# Design review: a minibinder for a putative response regulator from Imperialibacter

The target is a putative two-component response regulator from Imperialibacter, possibly a single domain of it, and the binder is a 79-residue minibinder.

Target sequence: MKRVVIIDDDEIFQFLCSKALENIGLTKEIKKFTNSQKGLDYLTKQLTEESYPTMLMVDINMPLLDGWEIIEGIEKAGSSFIKNCKVFILSSSVDVKDKEKALSYKSVTGFIIKPLSESNLRTIAKEHFGLG

Starting design: GVFEPGAKYDYKKYENLLDDSEEGKKFFREFKEFLRALIKKHEKLPEGSPEAKAILQDIYDAYELAQYVFSKSKELKNQ

In silico complex, binder last:
């Protein structure tokens, strides 16, 4: 949970999520992308190991590239960070088909309903990162 | 207005609100105005203060309602 990347065109969510991450104090760096193409470009360039994200959150519905296209892009690029990164798909509502689709991707760890509280983030930290 | 500090929202009141109706447009305009004001207030407060945390909770609660309304509106249009 040390380095978090958030790809979501919703600036309010980006603000709320960033503040929640800061408040729990388990995150060293947050990179925010409201432009989905710029997010994908960042994740598919050759990153140094010191810059590898350990947590990635990607919204489903975005104007340029949707969340599915982002996940497919990083898998096709063979991005090195994926092996040790916990990837979560973000959604505005519960949709069983979207949840099933999200979890069908090998690189996807989980599915999150927005908004994301401090309590939700602490649960994720404990369950997926062993942080308590 | 709909949005107030400390409000507990009645989701059922808005379950049939279409975002492109006149009532829906007013709802989302008020939402944006409320959130902008709260974000500006938050910027002026000490990080982690009780007042700052209360404002974040107010933003969170309003955002959650607005997401619900938008999601329900999309669902109604697809029926």
């Amino acid at each position: 949970m040390k380095r978090v990347v958030i790809i979501d065109d919703d600036e309010i969510f980006q603000f709320l999520c960033s503040k929640a991450l800061e408040n729990i104090g388990l995150t060293k760096e947050i990179k925010k992308f409201t432009n989905s193409q710029k997010g994908l470009d960042y994740l598919t360039k050759q990153l140094t190991e010191e810059s590898y994200p350990t947590m990635l959150m990607v919204d489903i519905n975005m104007p340029l590239l949707d969340g599915w296209e982002i996940i497919e892009g990083i898998e096709k690029a063979g991005s090195s960070f994926i092996k040790n990164c916990k990837v979560f798909i973000l959604s505005s509502s519960v949709d069983v088909k979207d949840k099933e689709k999200a979890l069908s991707y090998k690189s996807v760890t989980g599915f999150i309903i927005k908004p994301l509280s401090e309590s939700n983030l602490r649960t994720i930290a404990k369950e997926h990162f062993g942080l308590g | 207005g709909v949005f107030e500090p400390g409000a507990k929202y009645d989701y059922k009141k808005y379950e049939n609100l279409l975002d492109d109706s006149e009532e829906g447009k007013k709802f989302f305009r008020e939402f944006k105005e409320f959130l902008r004001a709260l974000i500006k207030k938050h910027e002026k407060l000490p990080e982690g203060s009780p007042e700052a945390k209360a404002i974040l909770q107010d933003i969170y609660d309003a955002y959650e309602l607005a997401q619900y309304v938008f999601s329900k509106s999309k669902e109604l249009k697809n029926q």

All structures and binding outcomes here are computed predictions, and none comes from an assay.

The starting design sits on the target with two helices. On binder helix 1, L35 meets target I12, I39 meets target F15, and H42 lies against target F15 and K19. In the following loop, binder E47 forms a salt bridge with target K19, close to the like-charged target E22.

On binder helix 2, L56 rests against target F15 and K19, I59 against target L16, Y60 against target P115 and S117, and E64 against target P115. Binder Y63 hydrogen-bonds to target D10 and nestles among target D10, I12, F13, L16 and P115.

Every mutation is in the binder. Each variant is built on, and compared with, the current lead, meaning the best design up to that point.

## Helix 2 and the loop before it

The model suggests that F70K raises affinity above that of the starting design. Neither side chain keeps a steady hold on the target, so the contacts do not explain the gain. F70K is carried forward.

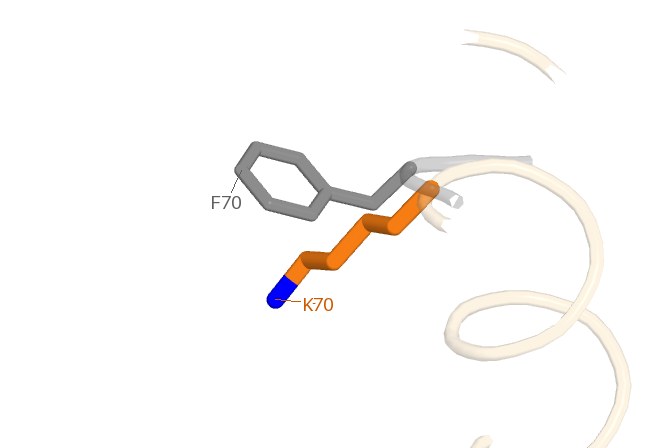
F70K, with the old side chain in gray and the new one in orange; target residues, blue in the close-ups, are too distant to be drawn here. In every panel, a dashed line is a polar contact in that particular model; the text goes by what most predictions agree on, which may be fewer bonds.

In the presence of Y63Q, predicted binding is diminished, and the current lead stands. Tyrosine bonds to target D10 and fills the hydrophobic patch beside it, whereas glutamine reaches only target L16. The pose also shifts: binder K32 and I39 gain target I12, binder I59 moves from target L16 to F15, and binder H42 and L56 lose target K19. The ring probably helps to set the binder's position.

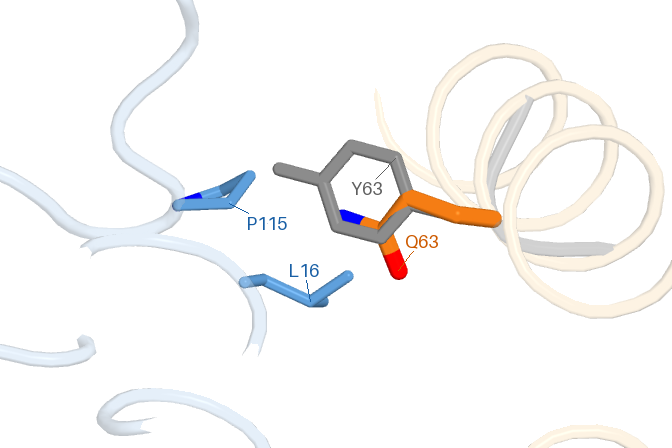
Y63Q near target L16 and P115, with the old binder laid onto the new pose.

When E47K is applied, binding is expected to persist about unchanged, so E47 stays. Lysine gives up the salt bridge to target K19 and only grazes target E22. Losing that attraction may be offset by relief from the repulsion between the two glutamates.

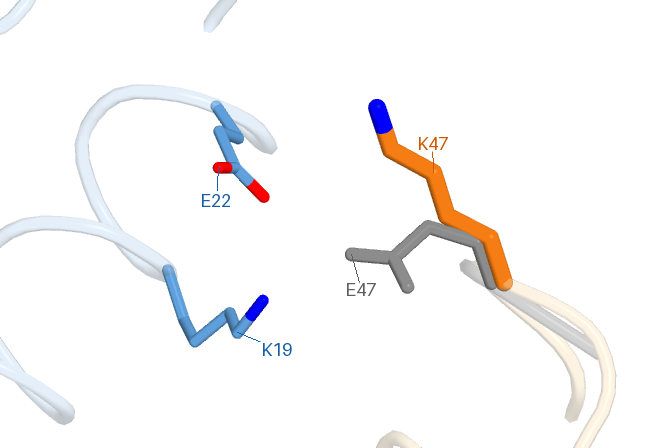
E47K beside target K19 and E22.

For I59Y, the prediction is that binding worsens sharply, and the variant is set aside. Isoleucine lies against target L16, while the tyrosine variant cannot be placed reliably on the target. The ring may be too bulky for this spot, but there are no trustworthy new contacts to confirm it.

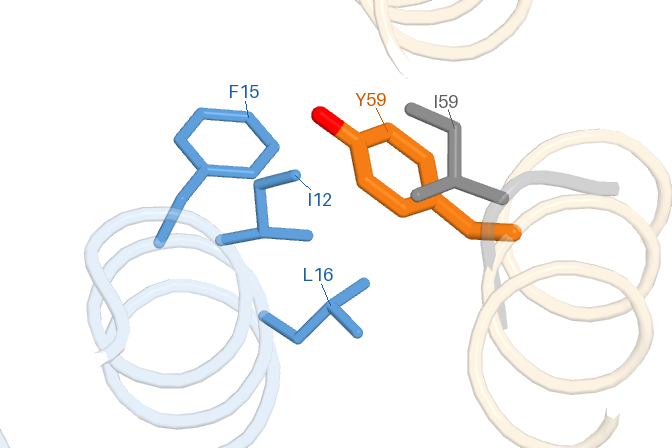
I59Y with target I12, F15 and L16.

## Binder position 60 and the target's P115 loop

The computed effect of Y60G, judged against the current lead, is a reduction in binding, so it is not kept. Tyrosine covers target P115 and S117, and glycine leaves only a faint contact with target L16. Lost packing is the likely cause, and glycine may also make the helix less stable.

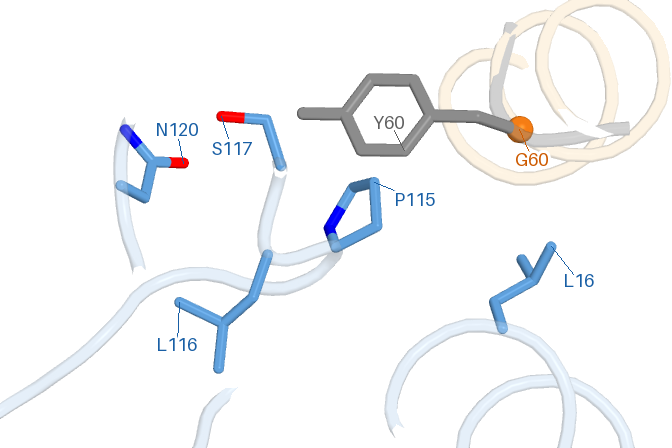
Y60G with target L16, P115, L116, S117 and N120.

Next is Y60F, predicted to bind more tightly than the current lead. Phenylalanine keeps target P115 and S117 and adds target L116, although a contact between binder S71 and target S93 drops out. Without its hydroxyl, the ring may settle more closely against the loop. Y60F joins F70K in the current lead.

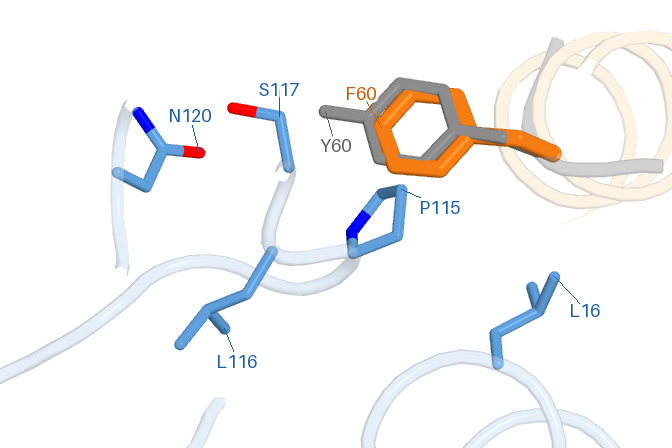
Y60F with target L16, P115, L116, S117 and N120.

The model suggests that F60A leaves affinity lower than before, and F60 is retained. Alanine touches target L16 but releases target P115, L116 and S117. A methyl group suits a helix well, so this loss points to the missing ring more than to backbone flexibility.

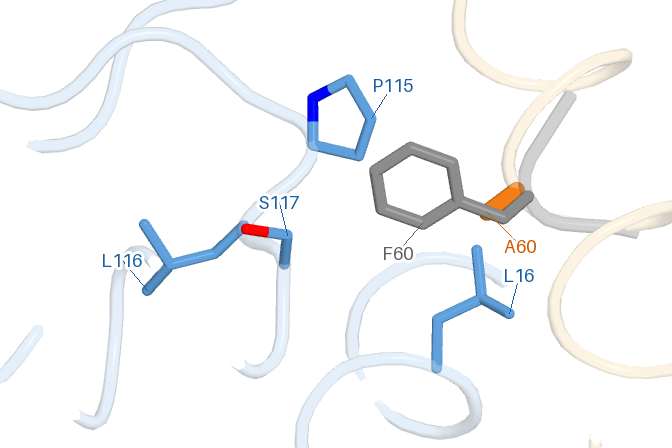
F60A with target L16 and the P115 to S117 stretch.

With F60D present, modelled binding is greatly diminished, and the variant is dropped. Aspartate loses the ring's contacts with target P115, L116 and S117 and scarcely reaches target L16. It probably adds a further cost by partly shielding a charge from water without giving it a partner.

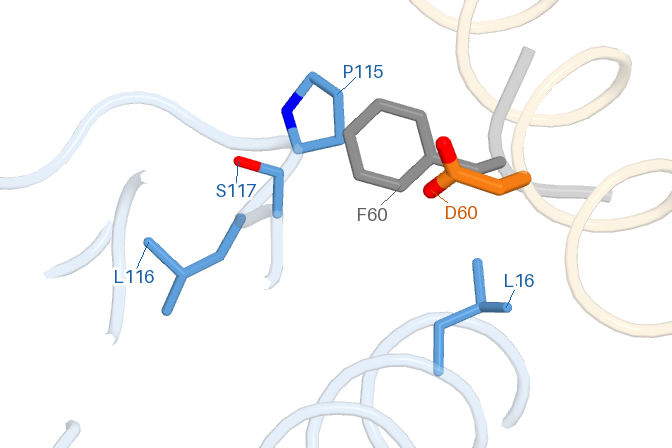
F60D with target L16, P115, L116 and S117.

## Helix 2 beside target S92 and K114

When Q67Y is applied, binding is expected to weaken greatly, so Q67 stays. Glutamine only brushes target D10, S92 and K114, while tyrosine makes firmer contact with target S92. That added contact does not account for the loss, though a rigid ring may fit this polar corner poorly.

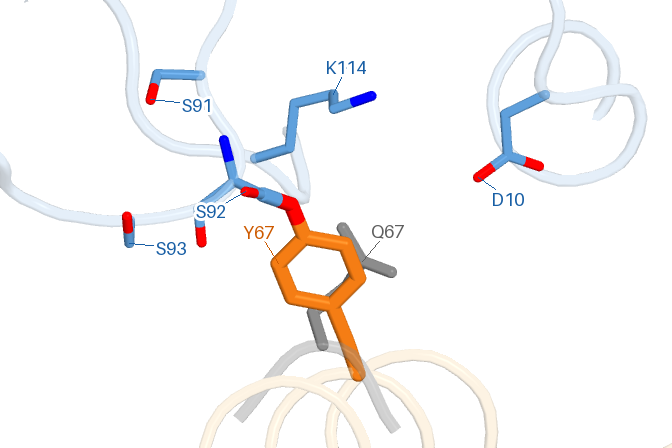
Q67Y among target D10, S91, S92, S93 and K114.

For E64W, the computed consequence is much poorer binding, and the current lead is unchanged. Tryptophan keeps the glutamate's contact with target P115 and adds target K114, but binder Y63 loses target P115. The large indole may crowd its neighbor.

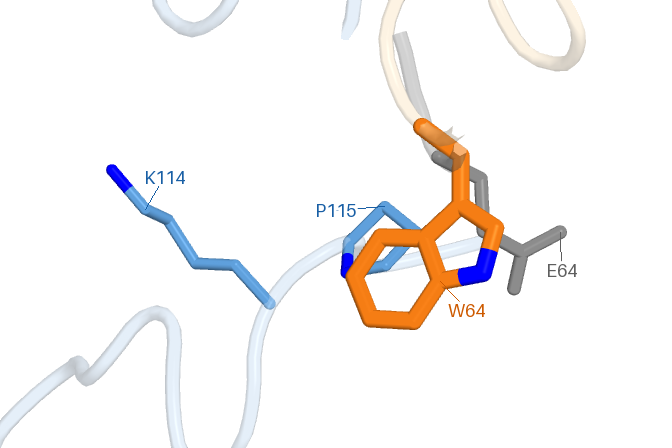
E64W beside target K114 and P115.

The predicted effect of E64Y, against the current lead, is a large reduction in binding, so E64 remains. Tyrosine still meets target P115, but binder F60 loses target L116. Both aromatic replacements thus disturb a nearby binder ring. Both also remove a negative charge near target K114, which could matter even though E64 shows no salt bridge.

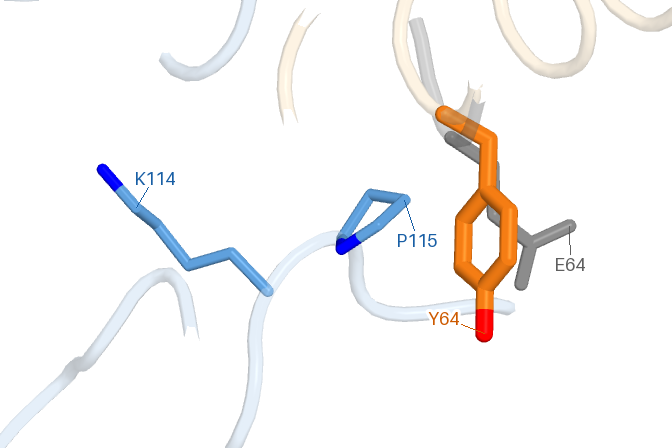
E64Y beside target K114 and P115.

## The middle of the interface, around target L16

Y63F is flagged by the model as looser than the current lead and is not kept. Phenylalanine preserves the contacts with target D10, I12, F13, L16 and P115, and binder S71 regains target S93, but the hydrogen bond to target D10 is gone. Since only the hydroxyl is removed, that bond very likely contributes. The same substitution is favored at binder position 60, where the hydroxyl shows no bond to the target.

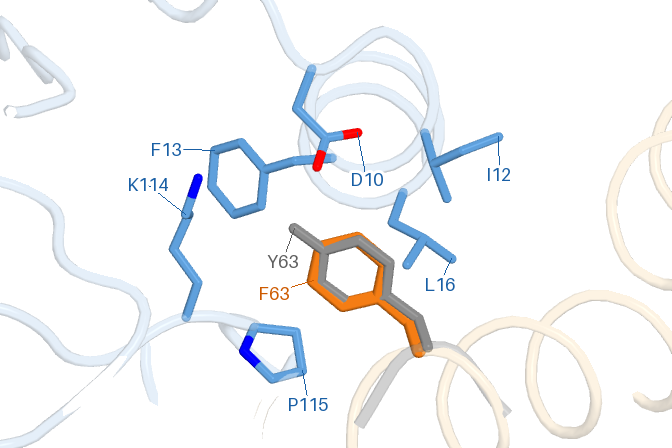
Y63F among target D10, I12, F13, L16, K114 and P115.

The model suggests that F60Q leaves affinity far lower than before, and the variant is set aside. Glutamine reaches target P115 but lets go of target L116 and S117. Like aspartate, it seems too polar to stand in for the ring, even without a charge.

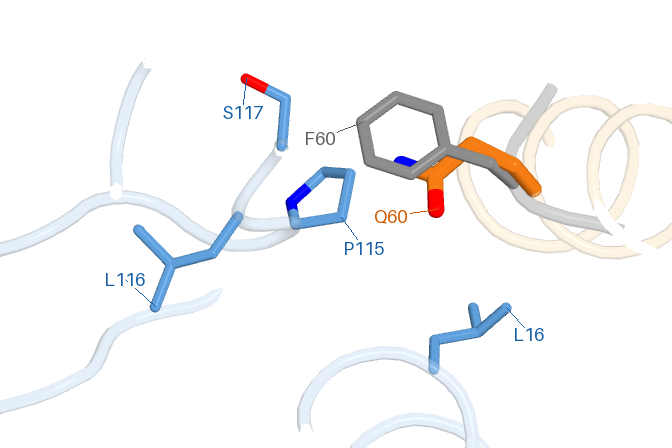
F60Q with target L16, P115, L116 and S117.

In the presence of L56A, predicted binding falls steeply, so L56 stays. Leucine lies against target F15 and K19, whereas alanine just skims target L16. New contacts from binder I59 to target F15 and from binder S71 to target S93 do not compensate. Leucine's length probably lets it cover both the phenyl ring and the aliphatic stem of the lysine.

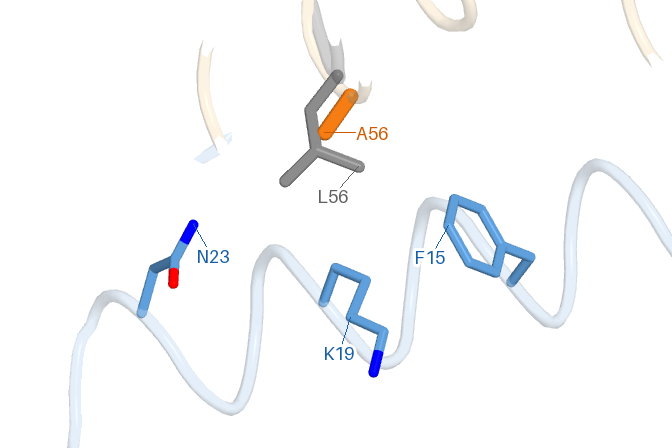
L56A near target F15, K19 and N23.

When Y63Q is applied to the current lead, which now carries F60, binding is expected to weaken greatly, and the mutation is again left out. No dependable pose emerges, so the glutamine's contacts cannot be read. Removing both the ring and the hydroxyl that bonds to target D10 plausibly costs the binder its anchor.

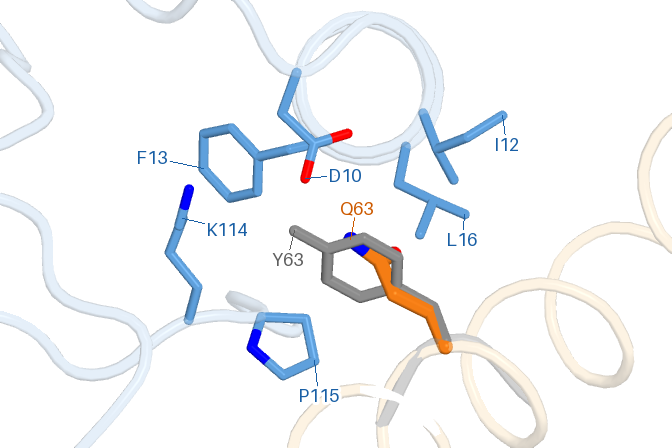
Y63Q laid onto the earlier design's pose, with target D10, I12, F13, L16, K114 and P115.

For Y63R, the modelled result is far weaker binding, and Y63 is retained. This variant also lacks a reliable placement. Arginine could in principle pair with target D10, but it is probably a poor substitute for a ring against the nonpolar target I12, F13 and L16.

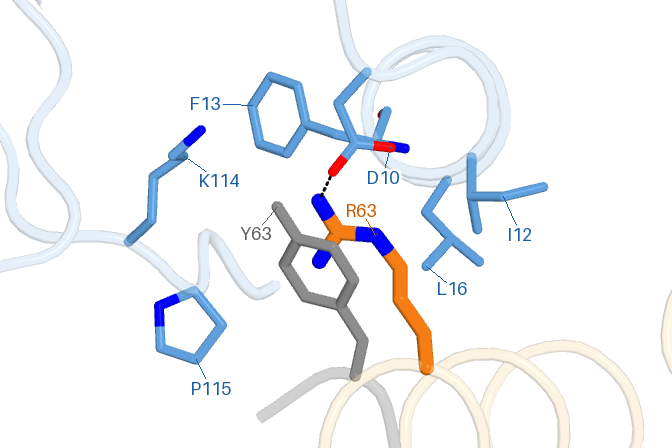
Y63R with target D10, I12, F13, L16, K114 and P115.

The computed effect of I59A, judged against the current lead, is roughly neutral, and I59 stays. Contact with target L16 fades, while binder F31 gains target I12, binder S71 gains target S93, and binder K74 forms a salt bridge with target D95. These gains may balance the loss. The position appears to tolerate shrinking much better than enlargement to tyrosine.

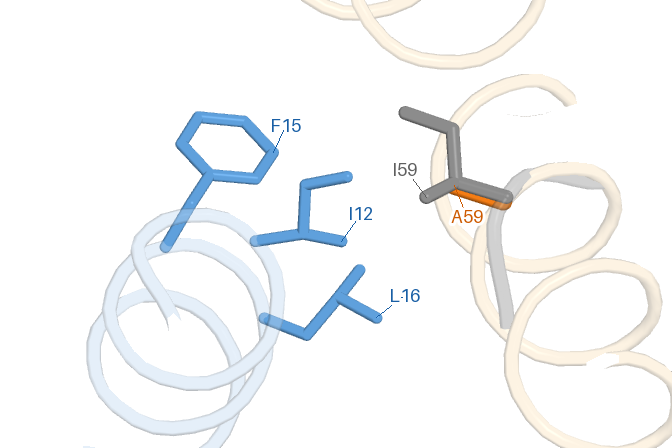
I59A with target I12, F15 and L16.

## Helix 1 and the loop after it

L35S is flagged by the model as much tighter than the current lead. Serine touches target I12, as leucine does, and the new contacts arise elsewhere: binder F31 with target I12, binder I59 with target F15, and binder Q67 with target S92. A smaller side chain may let both helices seat more closely, though size and polarity are not tested separately. L35S is carried forward.

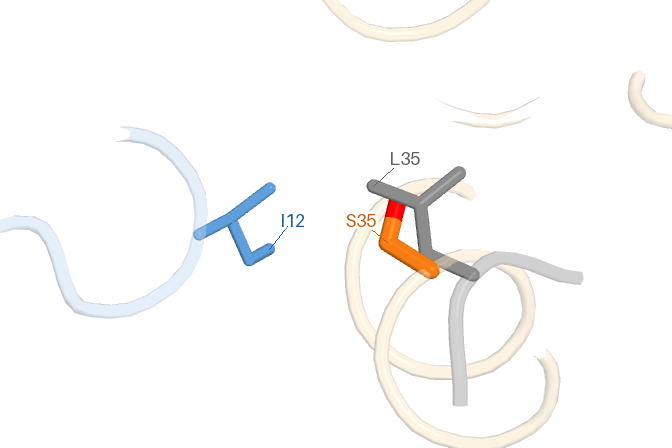
L35S beside target I12.

The model suggests that E47A leaves affinity about where it was, so E47 remains. Alanine has no lasting contact with the target, losing both the salt bridge to target K19 and the like-charge approach to target E22. As with lysine here, the two effects may cancel.

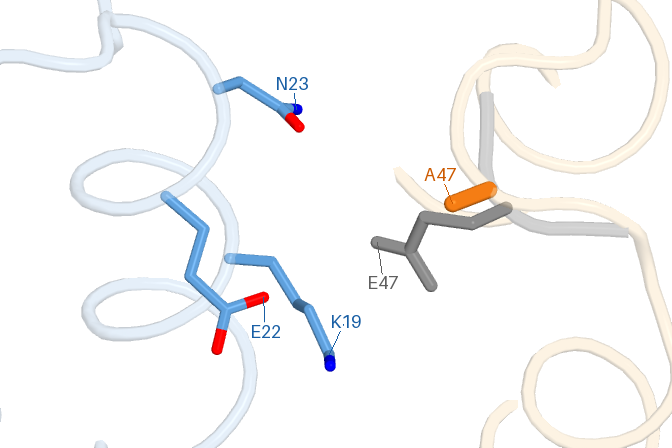
E47A near target K19, E22 and N23.

## The whole interface

The best design overall carries L35S, Y60F and F70K. It is predicted to bind far better than the starting design, and its interface is modelled with confidence.

Final design: GVFEPGAKYDYKKYENLLDDSEEGKKFFREFKEFSRALIKKHEKLPEGSPEAKAILQDIFDAYELAQYVKSKSKELKNQ

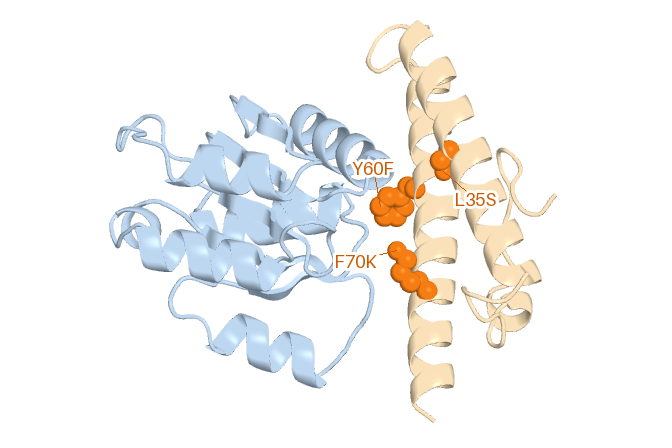
The whole final complex, with the target in pale blue, the binder in pale orange and the side chains that differ from the start as orange spheres.

The predictions favor an interface carried by binder positions 56, 60 and 63. Position 63 wants tyrosine, with its ring on the target's I12, F13, L16 and P115 patch and its hydroxyl bonded to target D10. Position 60 wants a nonpolar ring along target P115 to S117, with phenylalanine the best of those tried. Position 56 wants a hydrophobic side chain with leucine's reach over target F15 and K19.

Around that core, the predictions favor the small serine over leucine at binder position 35, facing target I12, and the flexible, polar E64 and Q67 on binder helix 2. In the final model, binder S71 also meets target S93 and binder K74 forms salt bridges with target D95 and D98, though no variant tests either position. Lysine is preferred to phenylalanine at binder position 70 without a clear reason, and the charge at binder position 47 matters little.

In the binder, the predictions argue against the aromatic side chains tried at 59, 64 and 67, against small or polar ones at 60, against trimming L56, and against giving up either the ring or the hydroxyl of Y63.